Mutations in a minibinder against a putative NrdI-like protein

The target is a putative NrdI-like protein from the Terrabacteria group.

Target sequence: MLVVVYDSLTGLGKKFAKSLEMPSQSVWKKLEEPCILVSRNSGAGQIPWTTKRFIRKYRHLIKGFVINGNQKRYPRTFCGATDKIVEQYGLRHIRNIEGSGTEADRKAVKGFLGQLQTAESVHKSH

Starting binder sequence: MSEEDEIDELFDIIFDKLENALYELLDKTKSKEEKKEIEKAFDIISKIMFEAHDELIKEVKRRKKQ

Here is the predicted structure of the unmutated complex.
């Protein structure tokens, strides 16, 4: 079963993760299931080291990621961690969000989750 | 809020301060070789922090069984 993992400092990414109506857990906990990652910028658009550590350990379980950003405070580096994660780790980017996300953000991410679960069912039926 | 959620938030706070200190140190460091060594040291610190978190969670659970 898929889980949502969150790396959140202000609680906004955690709130978005929990709004997806899926099991969720923090980046600090051991991961035993396939997941999507909801992470954040660190500083001026850097990858949080907690997220780097998590990706290095669990890359094979991470099906995609979302980055939470703050365009008002960091307009030039809004979700700058996104491109770095794709470049450094090759993970599938799902969406950039601001704050705790919009309804459109939730629909987009839930749509991705649905596609993963459909693909997983086809593979396992063999 | 659960005890495990509280522990996660405390680790978030602590690591945020460590990470900020790392970026300040990197900004003051001119040598690329020294920057790489600093980053390697922080990778070790990160590993230790995750191990400490796991050990703390286990200890909290152990004490609740008593």
């Amino acid at each position: 079963m898929l889980v949502v993992v969150y790396d959140s400092l202000t609680g906004l990414g955690k709130k978005f993760a929990k709004s997806l109506e899926m099991p969720s857990q923090s980046v600090w906990k051991k991961l035993e299931e396939p997941c999507i990652l909801v992470s954040r910028n660190s500083g001026a658009g850097q990858i949080p080291w907690t997220t780097k550590r998590f990706i290095r350990k669990y890359r094979h379980l991470i099906k995609g990621f979302v980055i939470n950003g703050n365009q008002k405070r960091y307009p030039r580096t809004f979700c700058g961690a996104t491109d770095k994660i794709v470049e450094q780790y090759g993970l599938r980017h799902i969406r950039n969000i601001e704050g705790s996300g919009t309804e459109a953000d939730r629909k987009a991410v839930k749509g991705f989750l649905g596609q993963l679960q459909t693909a997983e069912s086809v593979h396992k039926s063999h | 809020m659960s005890e495990e959620d509280e522990i996660d938030e405390l680790f978030d706070i602590i690591f945020d301060k460590l990470e900020n200190a790392l970026y300040e140190l990197l900004d003051k460091t001119k040598s690329k070789e020294e920057k790489k060594e600093i980053e390697k040291a922080f990778d070790i610190i990160s590993k230790i922090m995750f191990e400490a978190h796991d050990e703390l969670i286990k200890e909290v659970k152990r004490r609740k069984k008593q």

Every structure and outcome here reflects how a prediction model sees the interface, and none comes from an experiment.

1. The starting design is our first baseline, the best design so far, on which each variant is built. D8F replaces a helix 1 aspartate that lies against target S26 and hydrogen bonds to it. Predicted binding is much weaker, and the binder can no longer be placed reliably. Phenylalanine cannot make that hydrogen bond, and its ring may be too bulky here.

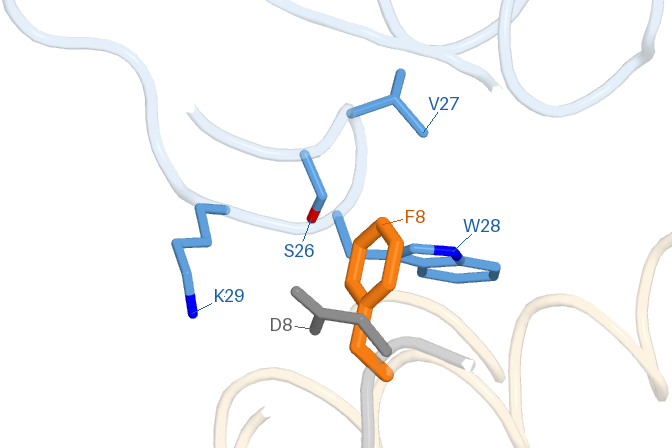
D8F overlaid on the baseline pose near target S26, W28 and K29, with the old side chain gray, the new one orange and target residues blue. Only one of the repeated predictions is pictured each time, with dashes for its possible hydrogen bonds; the text follows the consensus of the predictions, so the two can differ.

2. K47R and F50H both alter helix 2, where K47 touches target R53 and F50 rests against target W28, T50 and R53. The modelled interaction gets far weaker, leaving no dependable pose. A more polar ring may pack poorly at position 50, or the arginine may sit badly beside target R53; this variant cannot separate the two.

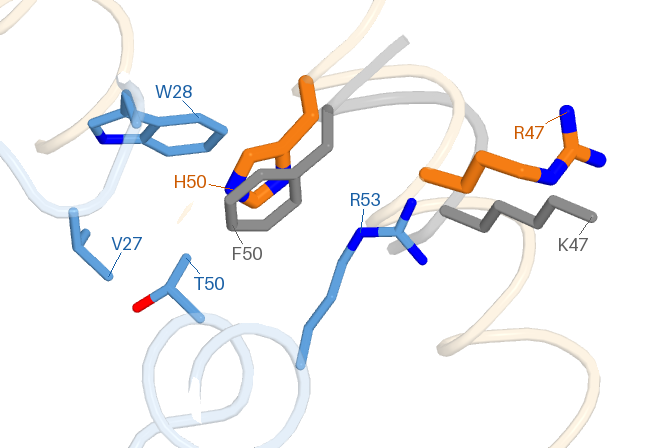
K47R and F50H with target W28, T50 and R53.

3. S31D puts a charge on a binder loop residue that has no lasting contact with the target. Predicted binding is essentially unchanged, so the baseline stays. The aspartate also makes no stable contact, which probably explains the indifference, although binder Y23 now touches target W49.

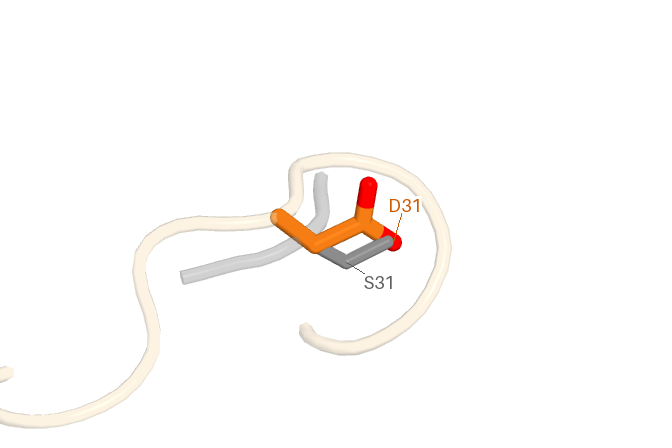
S31D, with no target residue near enough to show.

4. D8F is paired with L22F in helix 1. The aspartate hydrogen bonds to target S26, and the leucine leans on target W49. Together the mutations are expected to reduce affinity greatly, and the binder's position becomes uncertain. D8F alone does as much damage, so we learn little about L22F.

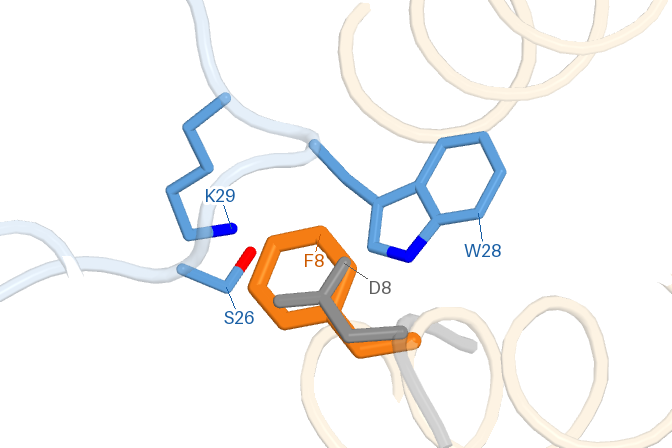
D8F from this pair, superimposed on the baseline pose beside target S26, W28 and K29.

5. Here D8F, at the contact with target S26, comes with L10K, at a helix 1 leucine that has no steady target partner. Predicted binding is weaker, and no reliable arrangement emerges. The drop is smaller than with D8F alone, but there are no trustworthy contacts to explain why.

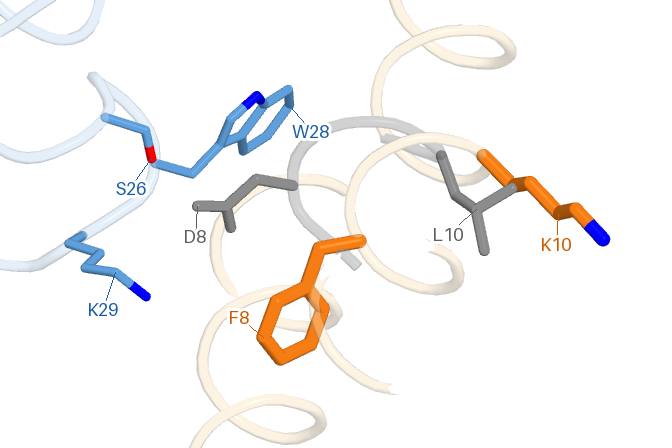
D8F and L10K placed on the baseline pose near target S26, W28 and K29.

6. E19K reverses a charge in helix 1. The glutamate hydrogen bonds to target S42 and the backbone of target W49, and lies against target P48 and W49. The mutation is predicted to weaken binding severely, with no well-defined complex. A carboxylate accepts hydrogen bonds whereas a lysine side chain donates them, so this polar anchor is probably lost.

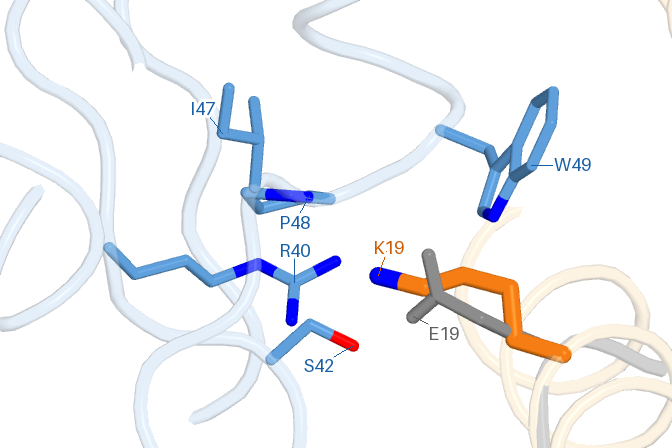
E19K overlaid on the baseline pose among target R40, S42, P48 and W49.

7. F42L shrinks a helix 2 side chain that contacts target W49. The modelled interaction holds about steady, and the mutation is not kept. Leucine still reaches that tryptophan, while binder Y23 gains contact with it and binder L22 loses contact. Position 42 apparently manages with a hydrophobic side chain that has no ring.

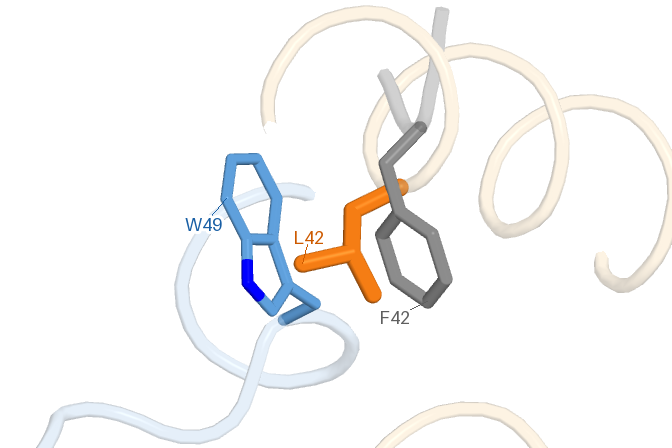
F42L beside target W49.

8. D8F is combined with D16N, changing the helix 1 aspartates that meet target S26 and L9, respectively. Predicted binding is far weaker, and the model cannot settle on a placement. The phenylalanine is enough to account for this, leaving the effect of D16N unresolved.

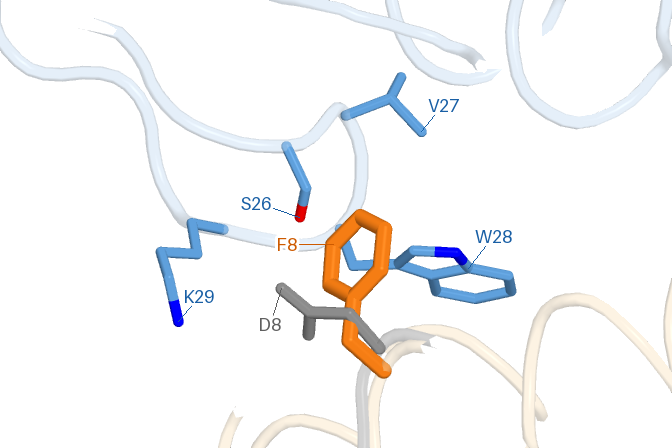
D8F from this variant, set on the baseline pose by target S26, V27, W28 and K29.

9. L22F enlarges a side chain touching target W49, while F50L trims the one spanning target W28, T50 and R53. The pair is expected to reduce affinity sharply. No credible pose remains to inspect. Leucine may be too small to cover the patch under binder F50, but neither mutation is isolated here.

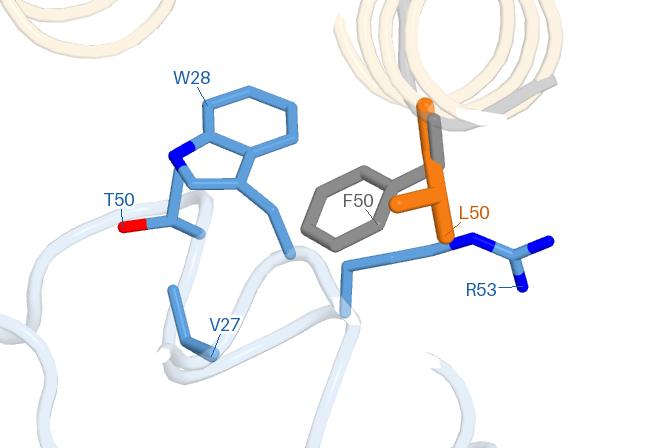
F50L superimposed on the baseline pose with target W28, T50 and R53.

10. M49N replaces a helix 2 methionine that rests on target W28. The modelled interaction gets much weaker, and the docking becomes uncertain. Asparagine is shorter and more polar, so it may spoil the hydrophobic packing around that tryptophan or between the binder's own helices.

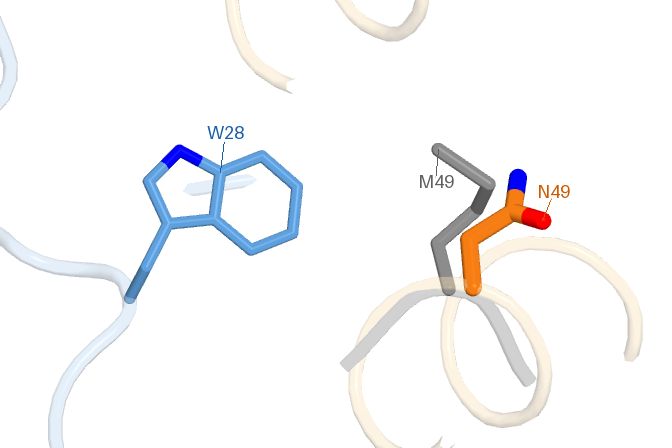
M49N laid over the baseline pose next to target W28.

11. D8E lengthens the acid that hydrogen bonds to target S26, and F50Y adds a hydroxyl to the ring against target W28, T50 and R53. These mutations are predicted to weaken binding, and they yield no reliable complex. Both are conservative, which suggests that at least one of the sites is sensitive to exact size and shape.

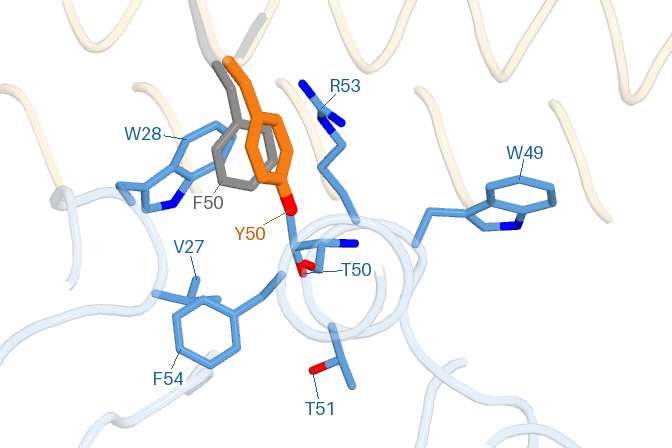
F50Y overlaid on the baseline pose amid target W28, W49, T50, R53 and F54.

12. E19R replaces the glutamate that hydrogen bonds to target S42 and the target W49 backbone. Predicted binding is much weaker, with the binder's placement unresolved. Arginine, like lysine, is a positively charged donor, so both results point to a need for an acceptor here. Repulsion from nearby target R40 may also contribute.

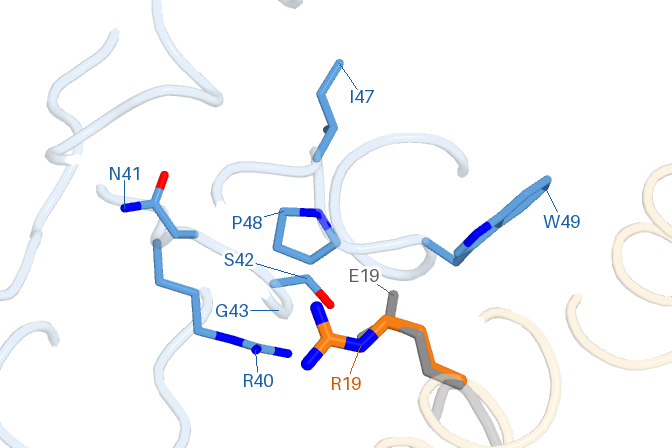
E19R placed on the baseline pose near target R40, S42, P48 and W49.

13. F11M exchanges a helix 1 ring lying against target W28 for a flexible nonpolar chain. Expected affinity stays about level, and the baseline is retained. Methionine keeps the contact, so hydrophobic bulk seems sufficient. Elsewhere, binder D5 gains a salt bridge to target K29, and binder K58 is no longer close to the like charge of target K30.

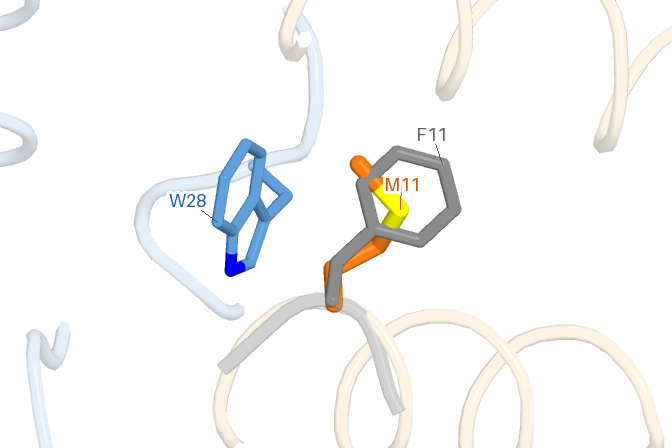
F11M against target W28.

14. D12S changes a helix 1 aspartate that hydrogen bonds to target W28 and sits near the negative charge of target D7. The modelled interaction gets stronger, and this variant becomes the baseline. Serine keeps the hydrogen bond without the charge, so relief of repulsion is the likely reason. Other contacts shift too: binder D5 forms a salt bridge with target K29, and binder Y23 touches and hydrogen bonds to target S42. Binder K58 no longer lies near target K30, and binder M49 loses contact with target W28, suggesting that M49N disturbs more than that one contact.

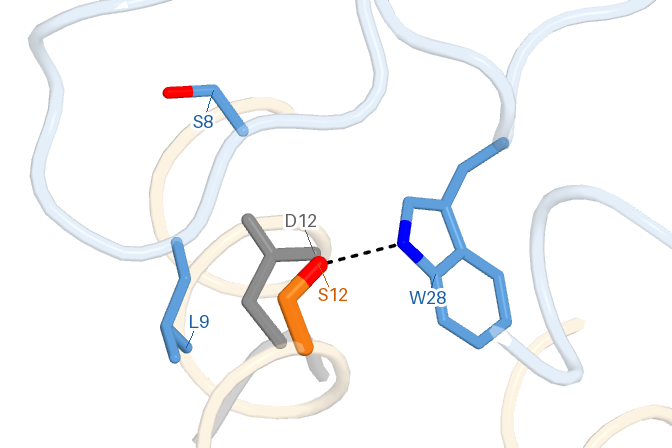
D12S with target S8, L9 and W28.

15. D8F is now made on the baseline carrying D12S. Here binder D8 hydrogen bonds to target S26, touches target W28 with a backbone hydrogen bond as well, and forms a salt bridge with target K29. The mutation is expected to reduce affinity greatly, and no dependable pose is found. A nonpolar ring presumably cannot stand in for the carboxylate in this network.

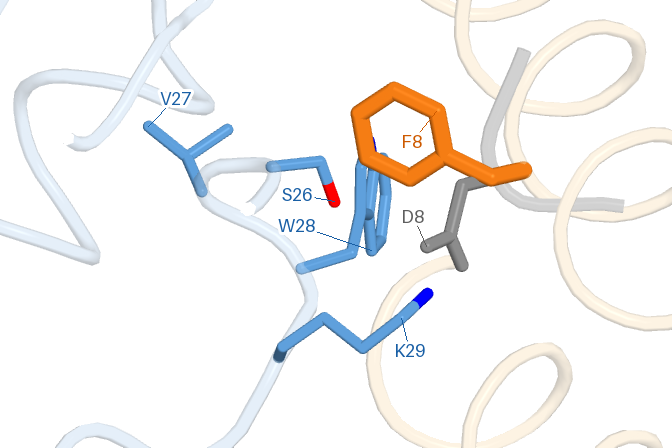
D8F superimposed on the baseline pose alongside target S26, W28 and K29.

16. F50D puts a short acid in place of the ring covering target W28, T50 and R53. Predicted binding is far weaker, with no clear placement of the binder. An acid could in principle pair with target R53, but the broad nonpolar face appears to matter more. This single mutation shows that position 50 is sensitive, consistent with the paired variants carrying histidine, leucine or tyrosine.

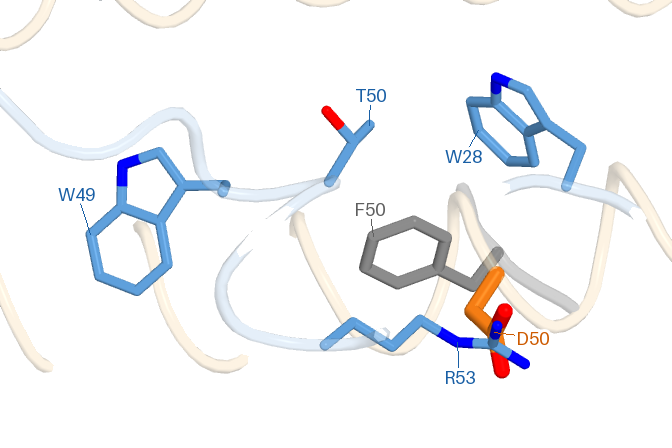
F50D overlaid on the baseline pose by target W28, W49, T50 and R53.

17. L22F, at the leucine touching target W49, comes with I44E, at a helix 2 isoleucine without a stable target contact. The pair is predicted to strengthen binding, and both mutations join D12S in the baseline. Binder F22 lies against target W49, while binder E44 finds no steady partner. Binder S46 now meets target W49 and binder E19 regains contact with target P48. Binder D8 loses its hydrogen bond to target S26, and binder Y23 lets go of target S42. The larger ring may cover the tryptophan better, but an indirect effect of the glutamate cannot be excluded.

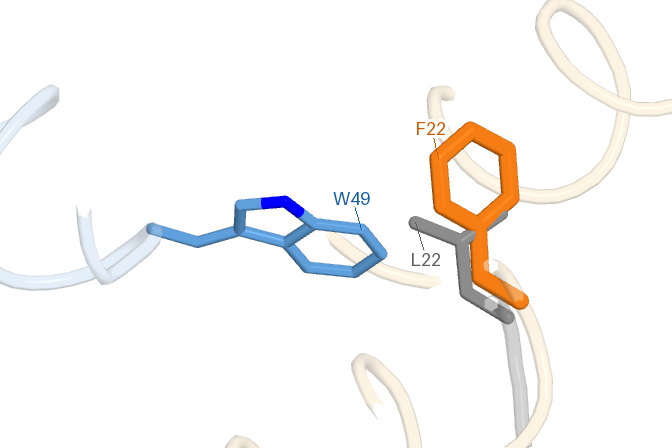
L22F next to target W49.

18. D8F is applied to this new baseline, where the aspartate has a salt bridge to target K29, plus packing and a backbone hydrogen bond with target W28. The modelled interaction gets much weaker, and the pose is again unreliable. Since the bond to target S26 is already absent, the lost charge or added bulk is the likelier cause.

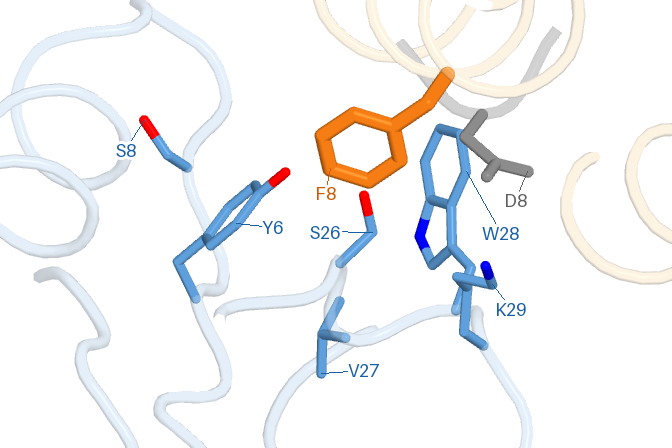
D8F among target Y6, S8, S26, V27, W28 and K29.

19. I14V shortens a helix 1 residue with no lasting target contact, and D16N neutralizes the aspartate resting on target L9. Predicted binding is much weaker, so neither is kept. Valine still has no target partner, and asparagine still touches target L9. Binder D8 trades its backbone hydrogen bond with target W28 for a hydrogen bond to target S26, binder S46 leaves target W49, and binder D54 loses a salt bridge to target R53. The binder may sit differently, but the contacts at the mutated sites do not explain so large a loss or assign it to either mutation.

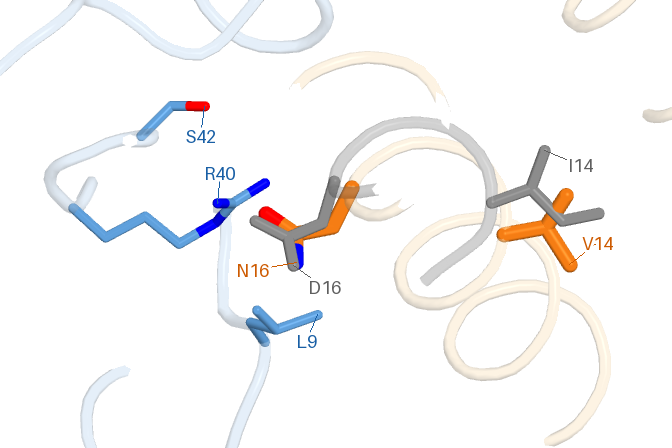
I14V and D16N with target L9, R40 and S42.

The best design is variant 17, which carries D12S, L22F and I44E. Its predicted binding is much stronger than that of the starting design, and its interface is modelled with confidence.

Final sequence: MSEEDEIDELFSIIFDKLENAFYELLDKTKSKEEKKEIEKAFDEISKIMFEAHDELIKEVKRRKKQ

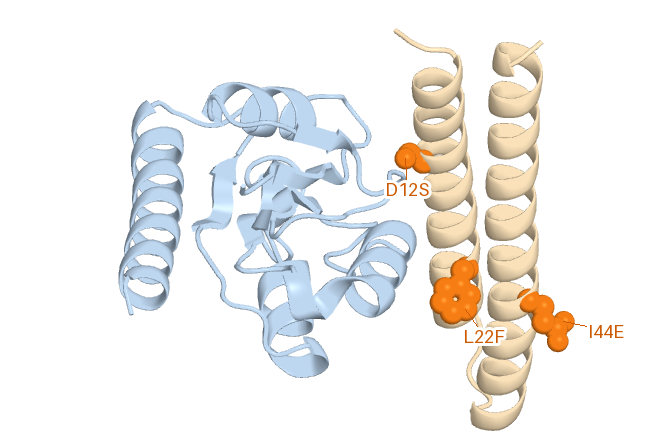
The final complex, with the target pale blue, the binder pale orange and the side chains changed by D12S, L22F and I44E as orange spheres.

The predictions favor a binder that surrounds target W28 and W49 with hydrophobic side chains. Binder F11, F50 and H53 meet the first tryptophan, binder F22, F42 and S46 meet the second, and binder F15 bridges both, although positions 15, 46 and 53 are untested. Phenylalanine is preferred at binder position 50, whereas methionine at 11 and leucine at 42 are each tolerated. Phenylalanine at 22 is favored together with glutamate at 44.

Around this core, the predictions favor well-matched polar groups on the binder: aspartate at 8 beside target W28 and K29, glutamate at 19 for target S42 and the W49 backbone, and a small, neutral hydrogen-bonding residue at 12, near target D7. They disfavor a bulky ring at 8, an acid at 12 or 50, a positive charge at 19, asparagine in place of methionine at 49, and the combination of I14V with D16N.